Scientist: The surface this antibody Fv covers is a patch of helix ends and adjoining loops on an ExbD/TolR family protein from Pseudomonadota.

The target is: PPPSTNPPDKDPVVHTVVIDFDGTIYWDNDALPNQAAVDAKMVEIGALPVADQPEVHIKPNKLVDYGAVAAVMASAQRNSVKKMGMVGNEQYV

The starting design is: VH: EVQLQQSGAELVRPGASVKLSCTTSGFTITDIALHWVKQRPEQGLEWIGRLVARAGVTKYDPKFQGKATITVDTSSNTAYLHLSSLTSEDTAVYYCDGRILSDDLRYWGPGTSVTVSS VL: DIVMTQSPSSLTVTTGEKVTMTCKSSQSLYVSYLKKNYLTWYQQKPGQSPKLLIYWASTRESGVPDRFTGSGSGTDFTLSISGVQAEDLAVYYCQNVYSLPETFGAGTKLELK

The predicted pose of the binder on its target:
């Protein structure tokens, strides 16, 4: 489904970014093909005023190279994504 | 140096359409969120809508849906505001302003005057 | 939509006076985890485009003289000019940059006696 067209007065929209052990990025369960695709998602979010931004929850694999995590975090920071948080291992089964 | 340049004044008849342009220099248009703002003579500022060129998405104030359409040509660093079915209510100066995504700063163009006259 | 209410609609002053104008928003513009108010002030001189004056309610843009001070939080914001000069004659607008649509106040016009 497309990124939110919802009014901002609903429950917060959450996007989940899984960074797998090999550096593959899954955005809401969809594998993204490259860093440019990650950057495009971050630009779309960052262009929204702070109240309208979705939450971005980053879930790195315990074994992932930190460079892959750093690249995702840098993209969010560079594009003014304001509602971003790191999630630990609780979701890995 | 970031600058926004806007097209020249327009004198148009009621019922016609007009296409206004806003060109970036110093940054590419894909690095900004570009907004259009209307100001009628001796009146305040009204937000029309916003374009995110990198993502190809727009958002409008409901008052302007059907009246205004924002498009972009990224190869020329130019955004356009299309105004349709012009009436005297559309006589105004139309500004573009850009928010640089990396630092949240805002830069305004000089405005384009549109006069709708019989 | 967030409604922005500015007062007064106009002020008439002499040079050297301190002036104060207000902007009230219908919703809080404060984001606690960022510790910022998403409120912007602009100065618009006759025949010119708006010029960024103050962002995040209290941070002066580069090149803006210290006599301009933005303050307030949440829903109540103030722009003050200490020692008004002739070049400060303008209309001052506040803008909600917290959520779309990014609405503006109606403006406060500053005039000299």
């Amino acid at each position: 489904p497309p990124p939110s067209t919802n009014p901002p007065d609903k429950d917060p929209v959450v996007h989940t970014v899984v960074i797998d052990f090999d550096g593959t990025i899954y955005w809401d369960n969809d594998a993204l093909p490259n860093q440019a695709a990650v950057d495009a998602k971050m630009v779309e979010i960052g262009a929204l005023p702070v109240a309208d931004q979705p939450e971005v929850h980053i879930k790195p694999n315990k074994l992932v190279d930190y460079g892959a995590v750093a690249a995702v975090m840098a993209s969010a920071q560079r594009n003014s994504v304001k509602k971003m948080g790191m999630v630990g291992n609780e979701q890995y089964v | 140096e970031v600058q926004l340049q806007q097209s020249g004044a327009e004198l148009v008849r009621p019922g016609a359409s007009v296409k206004l342009s806003c060109t970036t220099s110093g940054f590419t248009i894909t690095d900004i969120a570009l907004h259009w703002v209307k100001q009628r003579p001796e009146q305040g500022l009204e937000w029309i809508g916003r374009l995110v060129a990198r993502a190809g998405v727009t958002k409008y104030d409901p008052k302007f849906q059907g009246k205004a359409t924002i498009t972009v040509d990224t190869s020329s660093n130019t955004a356009y505001l299309h105004l349709s079915s012009l009436t005297s209510e559309d006589t105004a100066v139309y500004y573009c302003d850009g928010r640089i995504l990396s630092d949240d700063l805002r830069y305004w163009g000089p405005g384009t005057s549109v006069t709708v006259s019989s | 939509d967030i409604v922005m209410t500015q007062s007064p609609s106009s002020l008439t002053v002499t040079t050297g006076e301190k002036v104060t104008m207000t902007c009230k928003s219908s919703q809080s513009l404060y984001v606690s985890y960022l510790k910022k108010n998403y409120l912007t002030w602009y100065q618009q001189k006759p025949g010119q485009s708006p010029k960024l004056l103050i962002y995040w309610a209290s941070t002066r843009e580069s090149g803006v003289p210290d006599r301009f001070t933005g303050s307030g939080s949440g829903t109540d914001f103030t722009l003050s000019i200490s020692g008004v000069q002739a070049e400060d004659l303008a209309v001052y607008y506040c803008q909600n940059v917290y959520s779309l649509p990014e609405t503006f106040g109606a403006g406060t016009k500053l005039e000299l006696k």

How do they meet?

Colleague: With each chain numbered sequentially, the heavy chain covers target Val43 and Ala47, and the light chain covers target Pro49, Val50 and Ala51. Both reach target Lys82. All structures and outcomes here are computed, not measured. Each variant builds on the best design so far, the incumbent.

Scientist: Light Tyr38, in CDR-L1, rests against target Val50. What does p.Tyr38Phe do?

Colleague: It gives a predicted gain and becomes the incumbent. The ring keeps target Val50 and adds target Lys82, which now also lies near the like-charged heavy Arg99. Losing the hydroxyl probably lets the ring settle against the lysine's hydrocarbon stem.

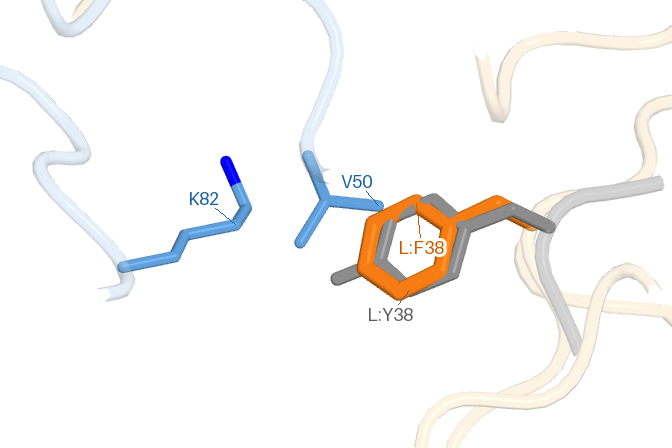
Light p.Tyr38Phe is shown with the old side chain gray, the new one orange, and target Val50 and Lys82 blue. In every panel, a dashed line is a polar contact in that particular model; the text counts only contacts that most of the models share.

Scientist: Light Leu34, in the same loop, touches target Lys82. What about p.Leu34Met?

Colleague: That variant is far inferior by the score, and no reliable binding arrangement emerges. In these surroundings, flexible methionine may support the lysine less well than branched leucine.

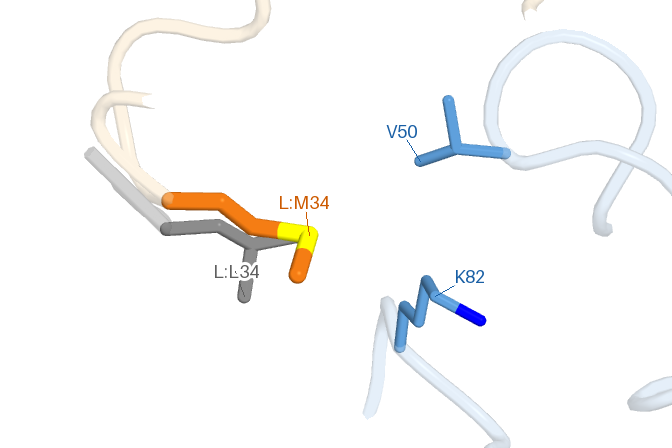
Light p.Leu34Met appears with target Val50 and Lys82.

Scientist: Take heavy p.Asp104Lys with light p.Phe38Tyr and p.Tyr98Phe. Heavy Asp104 forms a salt bridge with target Lys82, and light Phe38 touches target Val50 and Lys82. Light Tyr98 covers target Val50 and Ala51, bonding backbone to backbone with the latter.

Colleague: Together they bring a large predicted loss, with the contacts uncertain. Turning a salt bridge into repulsion is a plausible cause, but that swap is not isolated.

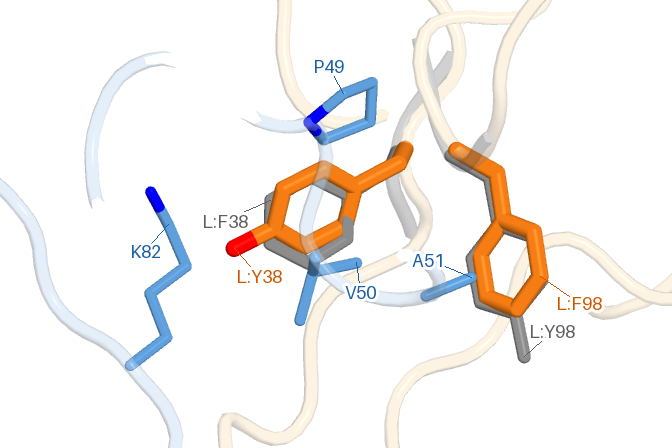
Light p.Tyr98Phe and p.Phe38Tyr are overlaid on the earlier pose, beside target Pro49, Val50, Ala51 and Lys82.

Scientist: Heavy Arg99, in CDR-H3, hydrogen-bonds to the backbone of target Gly46 and Ala47 and leans on that alanine. How does p.Arg99Met fare?

Colleague: It is expected to be a weaker binder. Methionine still touches target Ala47, and heavy Asp104 gains a hydrogen bond to target Ser80. The lost backbone bonds apparently outweigh both that and the relief of repulsion from target Lys82.

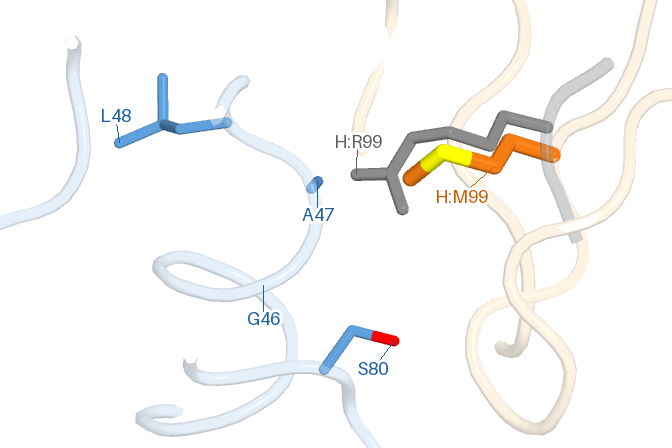
Heavy p.Arg99Met is drawn with target Gly46, Ala47, Leu48 and Ser80.

Scientist: Nearby, heavy Leu101 contacts target Val43 and Ala47, and its backbone bonds to target Ser80. What happens with p.Leu101Phe?

Colleague: The swap is predicted to destabilize the complex severely. The antibody cannot be placed with confidence; perhaps the rigid ring is too bulky for the space leucine fills.

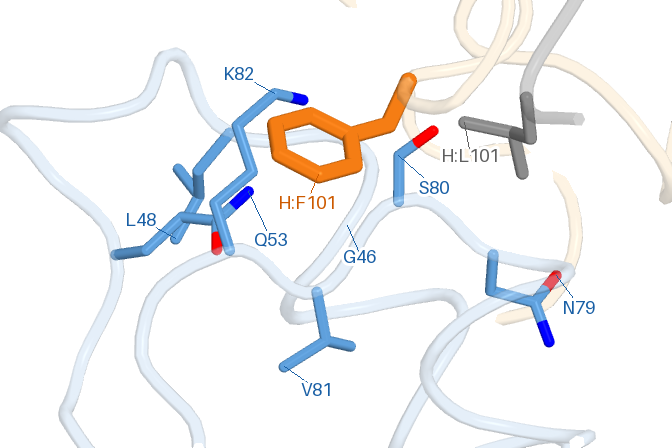
Heavy p.Leu101Phe is laid onto the earlier pose near target Gly46, Leu48, Asn79 and Ser80.

Scientist: What about light p.Phe38Val, at the ring touching target Val50 and Lys82?

Colleague: A much weaker binder is expected, with no dependable structure. Valine is hydrophobic but probably too short to reach the surface that either aromatic ring covers.

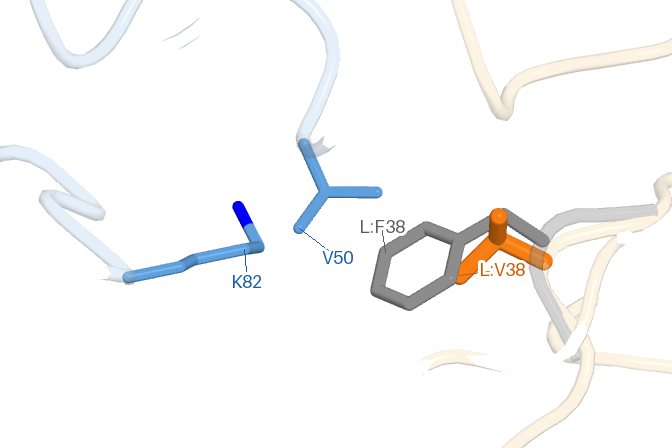
Light p.Phe38Val is superimposed on the earlier pose with target Val50 and Lys82.

Scientist: Light Leu100, in CDR-L3, lies against target Pro49, and its backbone bonds to target Asp52. What does p.Leu100Ile do?

Colleague: The predicted loss is large, and the binding geometry is unresolved. Isoleucine branches closer to the backbone, which could distort the loop even though the size is unchanged.

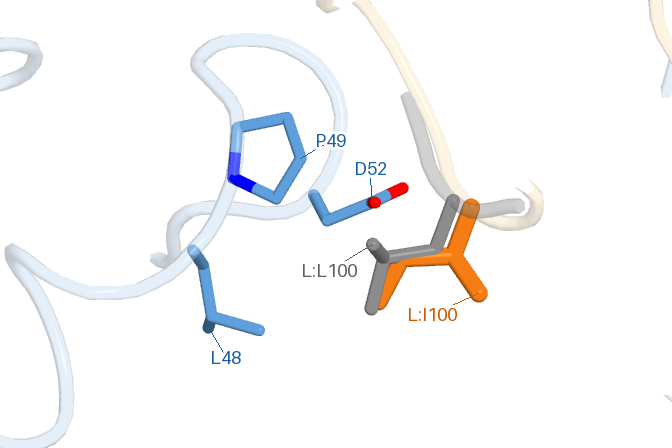
Light p.Leu100Ile is placed on the earlier pose beside target Leu48, Pro49 and Asp52.

Scientist: Light Glu61, in CDR-L2, has no consistent contact with the target. How does p.Glu61His compare?

Colleague: It is superior by the score and joins light Phe38 in the incumbent. Histidine makes no lasting contact either, though heavy Leu101 now touches target Asn79. Removing a negative charge might act indirectly, but the contacts do not really explain the result.

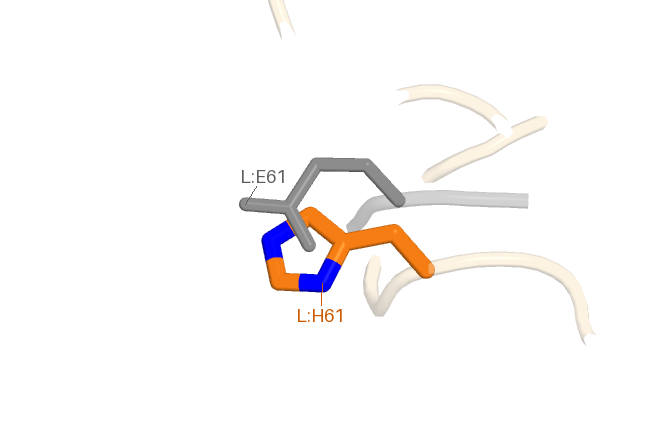
Light p.Glu61His is shown with no target residue close enough to draw.

Scientist: Consider heavy p.Ser102Asp with light p.Leu34Phe and p.Ser99Thr. Heavy Ser102 shares a backbone hydrogen bond with target Arg78, light Leu34 meets target Lys82, and light Ser99 grazes target Pro49, Ala51 and Asp52.

Colleague: This variant is predicted to destabilize the complex greatly, and its placement is unclear. Every swap adds bulk, so crowding is possible, but none can be singled out.

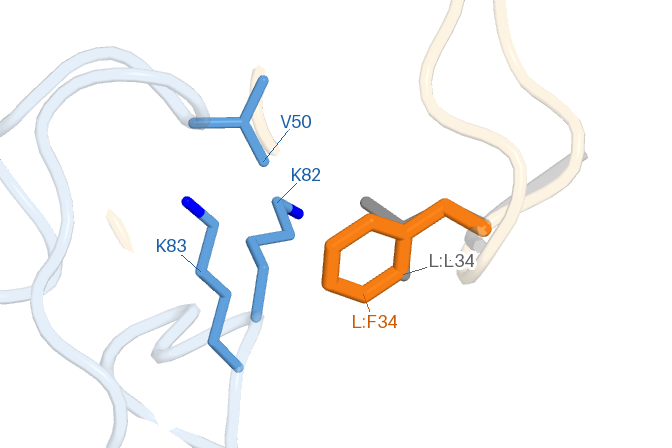
Light p.Leu34Phe appears beside target Val50, Lys82 and Lys83.

Scientist: Light Tyr33, in CDR-L1, only brushes target Lys82 in the incumbent. What comes of p.Tyr33Trp?

Colleague: By the score, it is far inferior. Tryptophan lies against target Lys82 and Lys83, and the antibody shifts. Accommodating the larger ring may compromise the fit elsewhere, so more local contact need not help overall.

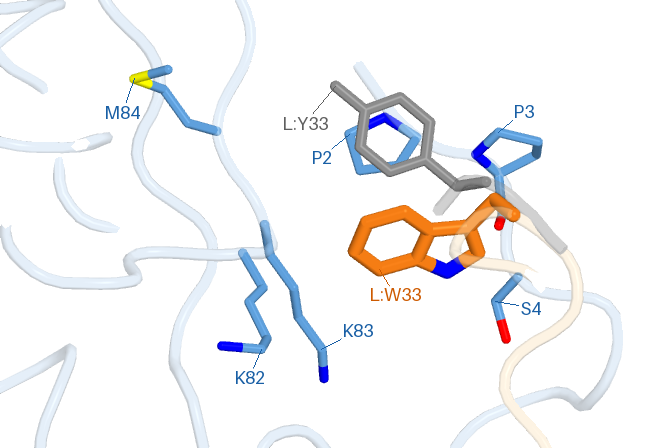
Light p.Tyr33Trp is drawn with target residues including Lys82, Lys83 and Met84.

Scientist: Suppose heavy p.Arg54Val and p.Arg99His accompany light p.Tyr98Leu. Heavy Arg54, in CDR-H2, touches target Ala40 and Val43, heavy Arg99 bonds to target Gly46 and Ala47, and light Tyr98 covers target Val50 and Ala51.

Colleague: That brings a large predicted loss and no trustworthy arrangement. Shortening contact residues on both chains may leave gaps, though their separate effects are unknown.

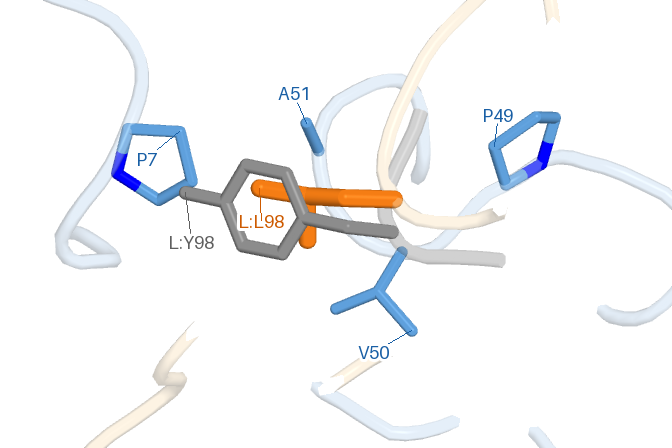
Light p.Tyr98Leu is shown with target Pro7, Pro49, Val50 and Ala51.

Scientist: With light His61 now present, what does light p.Leu34Met do at the contact with target Lys82?

Colleague: Again it is expected to be a much weaker binder, without a settled pose. The CDR-L2 swap seems not to alter the preference for leucine.

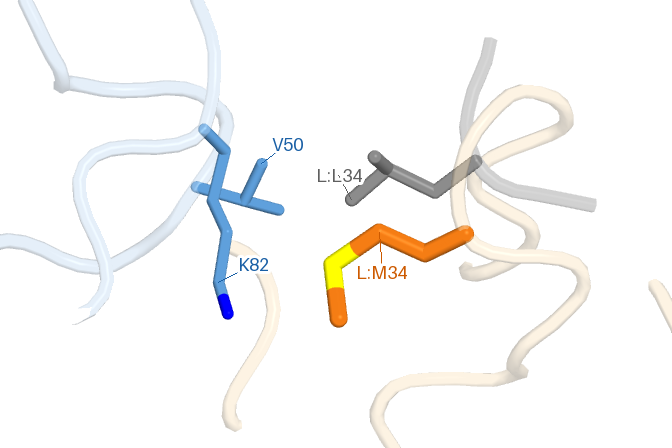
Light p.Leu34Met is pictured near target Val50 and Lys82.

Scientist: What about light p.Leu34Tyr, p.Ser99Gly and p.Leu100Ile together? The leucines meet target Lys82 and Pro49 respectively, while the serine skims the target loop around Ala51.

Colleague: The combination is far inferior by the score, and its contacts cannot be assigned. The isoleucine swap, costly alone on an earlier incumbent, might be enough to explain this.

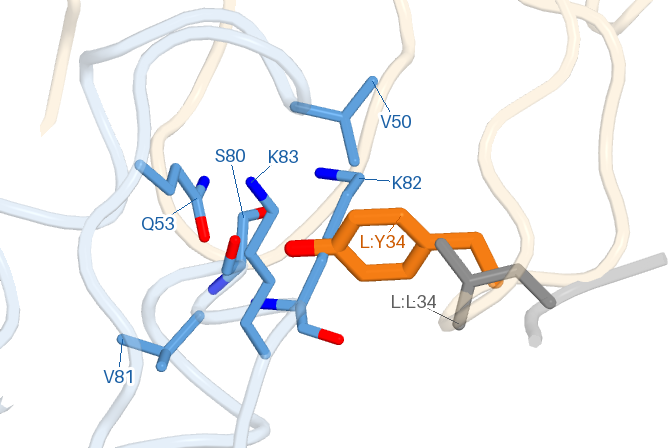
Light p.Leu34Tyr is overlaid on the earlier pose near target Val50, Gln53, Lys82 and Lys83.

Scientist: Heavy Leu101 now touches target Val43, Gly46 and Asn79, and still bonds to target Ser80. How does p.Leu101Met fare?

Colleague: It is predicted to destabilize the complex. Methionine keeps those contacts and adds target Ala47, but heavy Arg99 loses its bond and packing with that alanine, while also moving clear of target Lys82. The longer side chain may displace its neighbor.

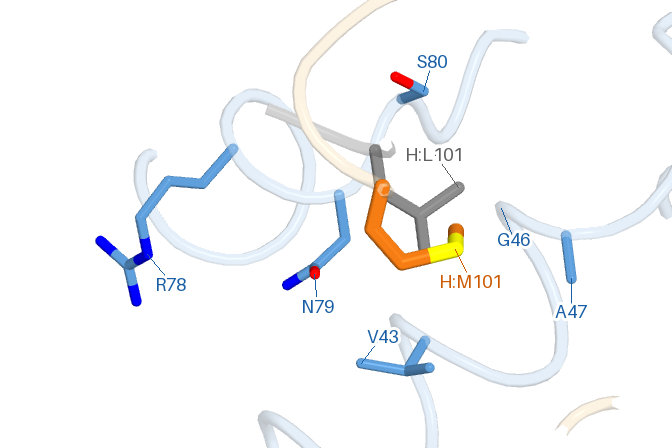
Heavy p.Leu101Met appears with target Val43, Gly46, Ala47, Asn79 and Ser80.

Scientist: Take heavy p.Ala55Arg and p.Arg99Val with light p.Ser99Tyr. Heavy Ala55 rests on target Glu44, heavy Arg99 holds the backbone of target Gly46 and Ala47, and light Ser99 just reaches target Pro49, Ala51 and Asp52.

Colleague: A large loss is predicted, with the docking left uncertain. Valine cannot make arginine's hydrogen bonds, and either enlarged residue might clash, but these causes cannot be separated.

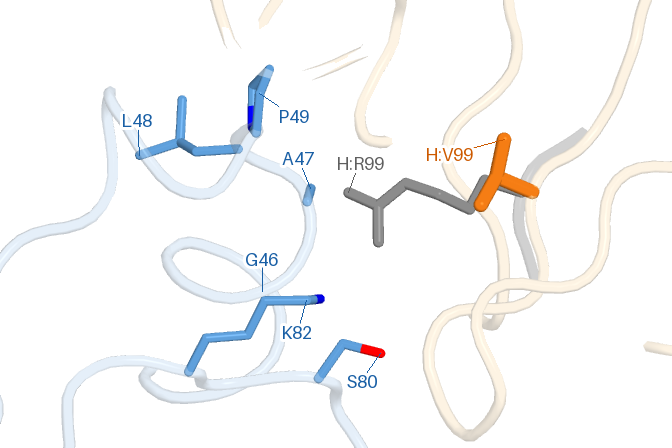
Heavy p.Arg99Val is laid onto the earlier pose near target Gly46, Ala47, Pro49 and Lys82.

Scientist: What about heavy p.Arg99Glu with light p.Tyr33Trp and p.Leu34Met? The arginine bonds to target Gly46 and Ala47 and sits near target Lys82, which the tyrosine brushes and the leucine presses against.

Colleague: This variant is predicted to stabilize the complex and becomes the incumbent. The antibody shifts. Light Trp33 lies against target Glu55, Lys83 and Met84, hydrogen-bonding to that methionine's backbone, while light Met34 keeps target Lys82. Heavy Glu99 has no persistent contact, but heavy Arg50 now bonds to the backbone of target Ala47, and heavy Arg54 to target Asn79 and the backbone of target Arg78. Heavy Ala33, Arg54 and Ala55 let go of target Ala47, Ala40 and Glu44, respectively.

Each light swap alone is a large predicted loss, so the swaps appear interdependent. Replacing the arginine may remove repulsion and free the antibody to seat the tryptophan, but no variant isolates the glutamate.

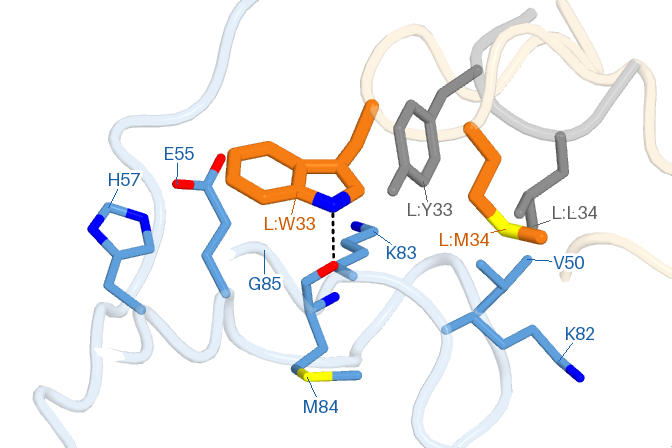
Light p.Tyr33Trp and p.Leu34Met are shown with target residues including Glu55, Lys82, Lys83 and Met84.

Scientist: Which design is best overall?

Colleague: That one, and it is far superior to the start by the score, with a confidently predicted interface. It carries heavy p.Arg99Glu and light p.Tyr33Trp, p.Leu34Met, p.Tyr38Phe and p.Glu61His.

Its sequence is: VH: EVQLQQSGAELVRPGASVKLSCTTSGFTITDIALHWVKQRPEQGLEWIGRLVARAGVTKYDPKFQGKATITVDTSSNTAYLHLSSLTSEDTAVYYCDGEILSDDLRYWGPGTSVTVSS VL: DIVMTQSPSSLTVTTGEKVTMTCKSSQSLYVSWMKKNFLTWYQQKPGQSPKLLIYWASTRHSGVPDRFTGSGSGTDFTLSISGVQAEDLAVYYCQNVYSLPETFGAGTKLELK

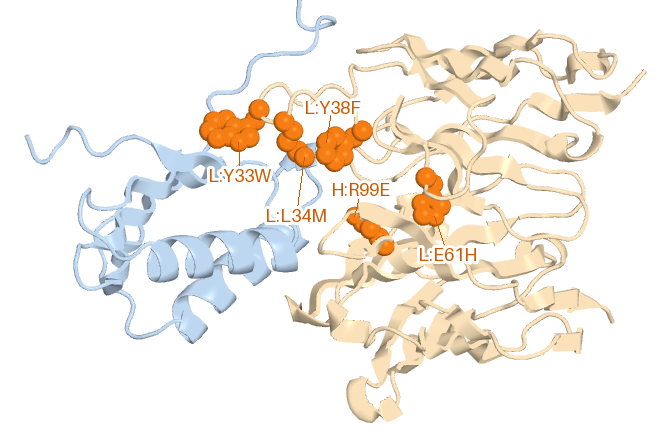
The whole final complex shows the target in pale blue, the binder in pale orange, and side chains that differ from the start as orange spheres.

Scientist: So what does this target want from a binder?

Colleague: The predictions favor hydrophobic cover over target Pro49, Val50 and Ala51, supplied by light Leu100 and the rings of light Phe38 and Tyr98. Target Lys82 is best served by nonpolar neighbors at light 34 and 38 and an acidic partner at heavy 104. Heavy Val52 and Val57 cover target Ala47, and leucine is preferred at heavy 101, beside target Ser80. Exposed target backbone takes hydrogen bonds from heavy Arg50 and Arg54 and light Trp33.

They disfavor valine at light 38, isoleucine at light 100, and phenylalanine or methionine at heavy 101. Methionine at heavy 99 is also a predicted loss, and a positive charge at heavy 104 is suspect. Light Trp33 and Met34 are favored as a package with heavy Glu99, but neither is favored alone.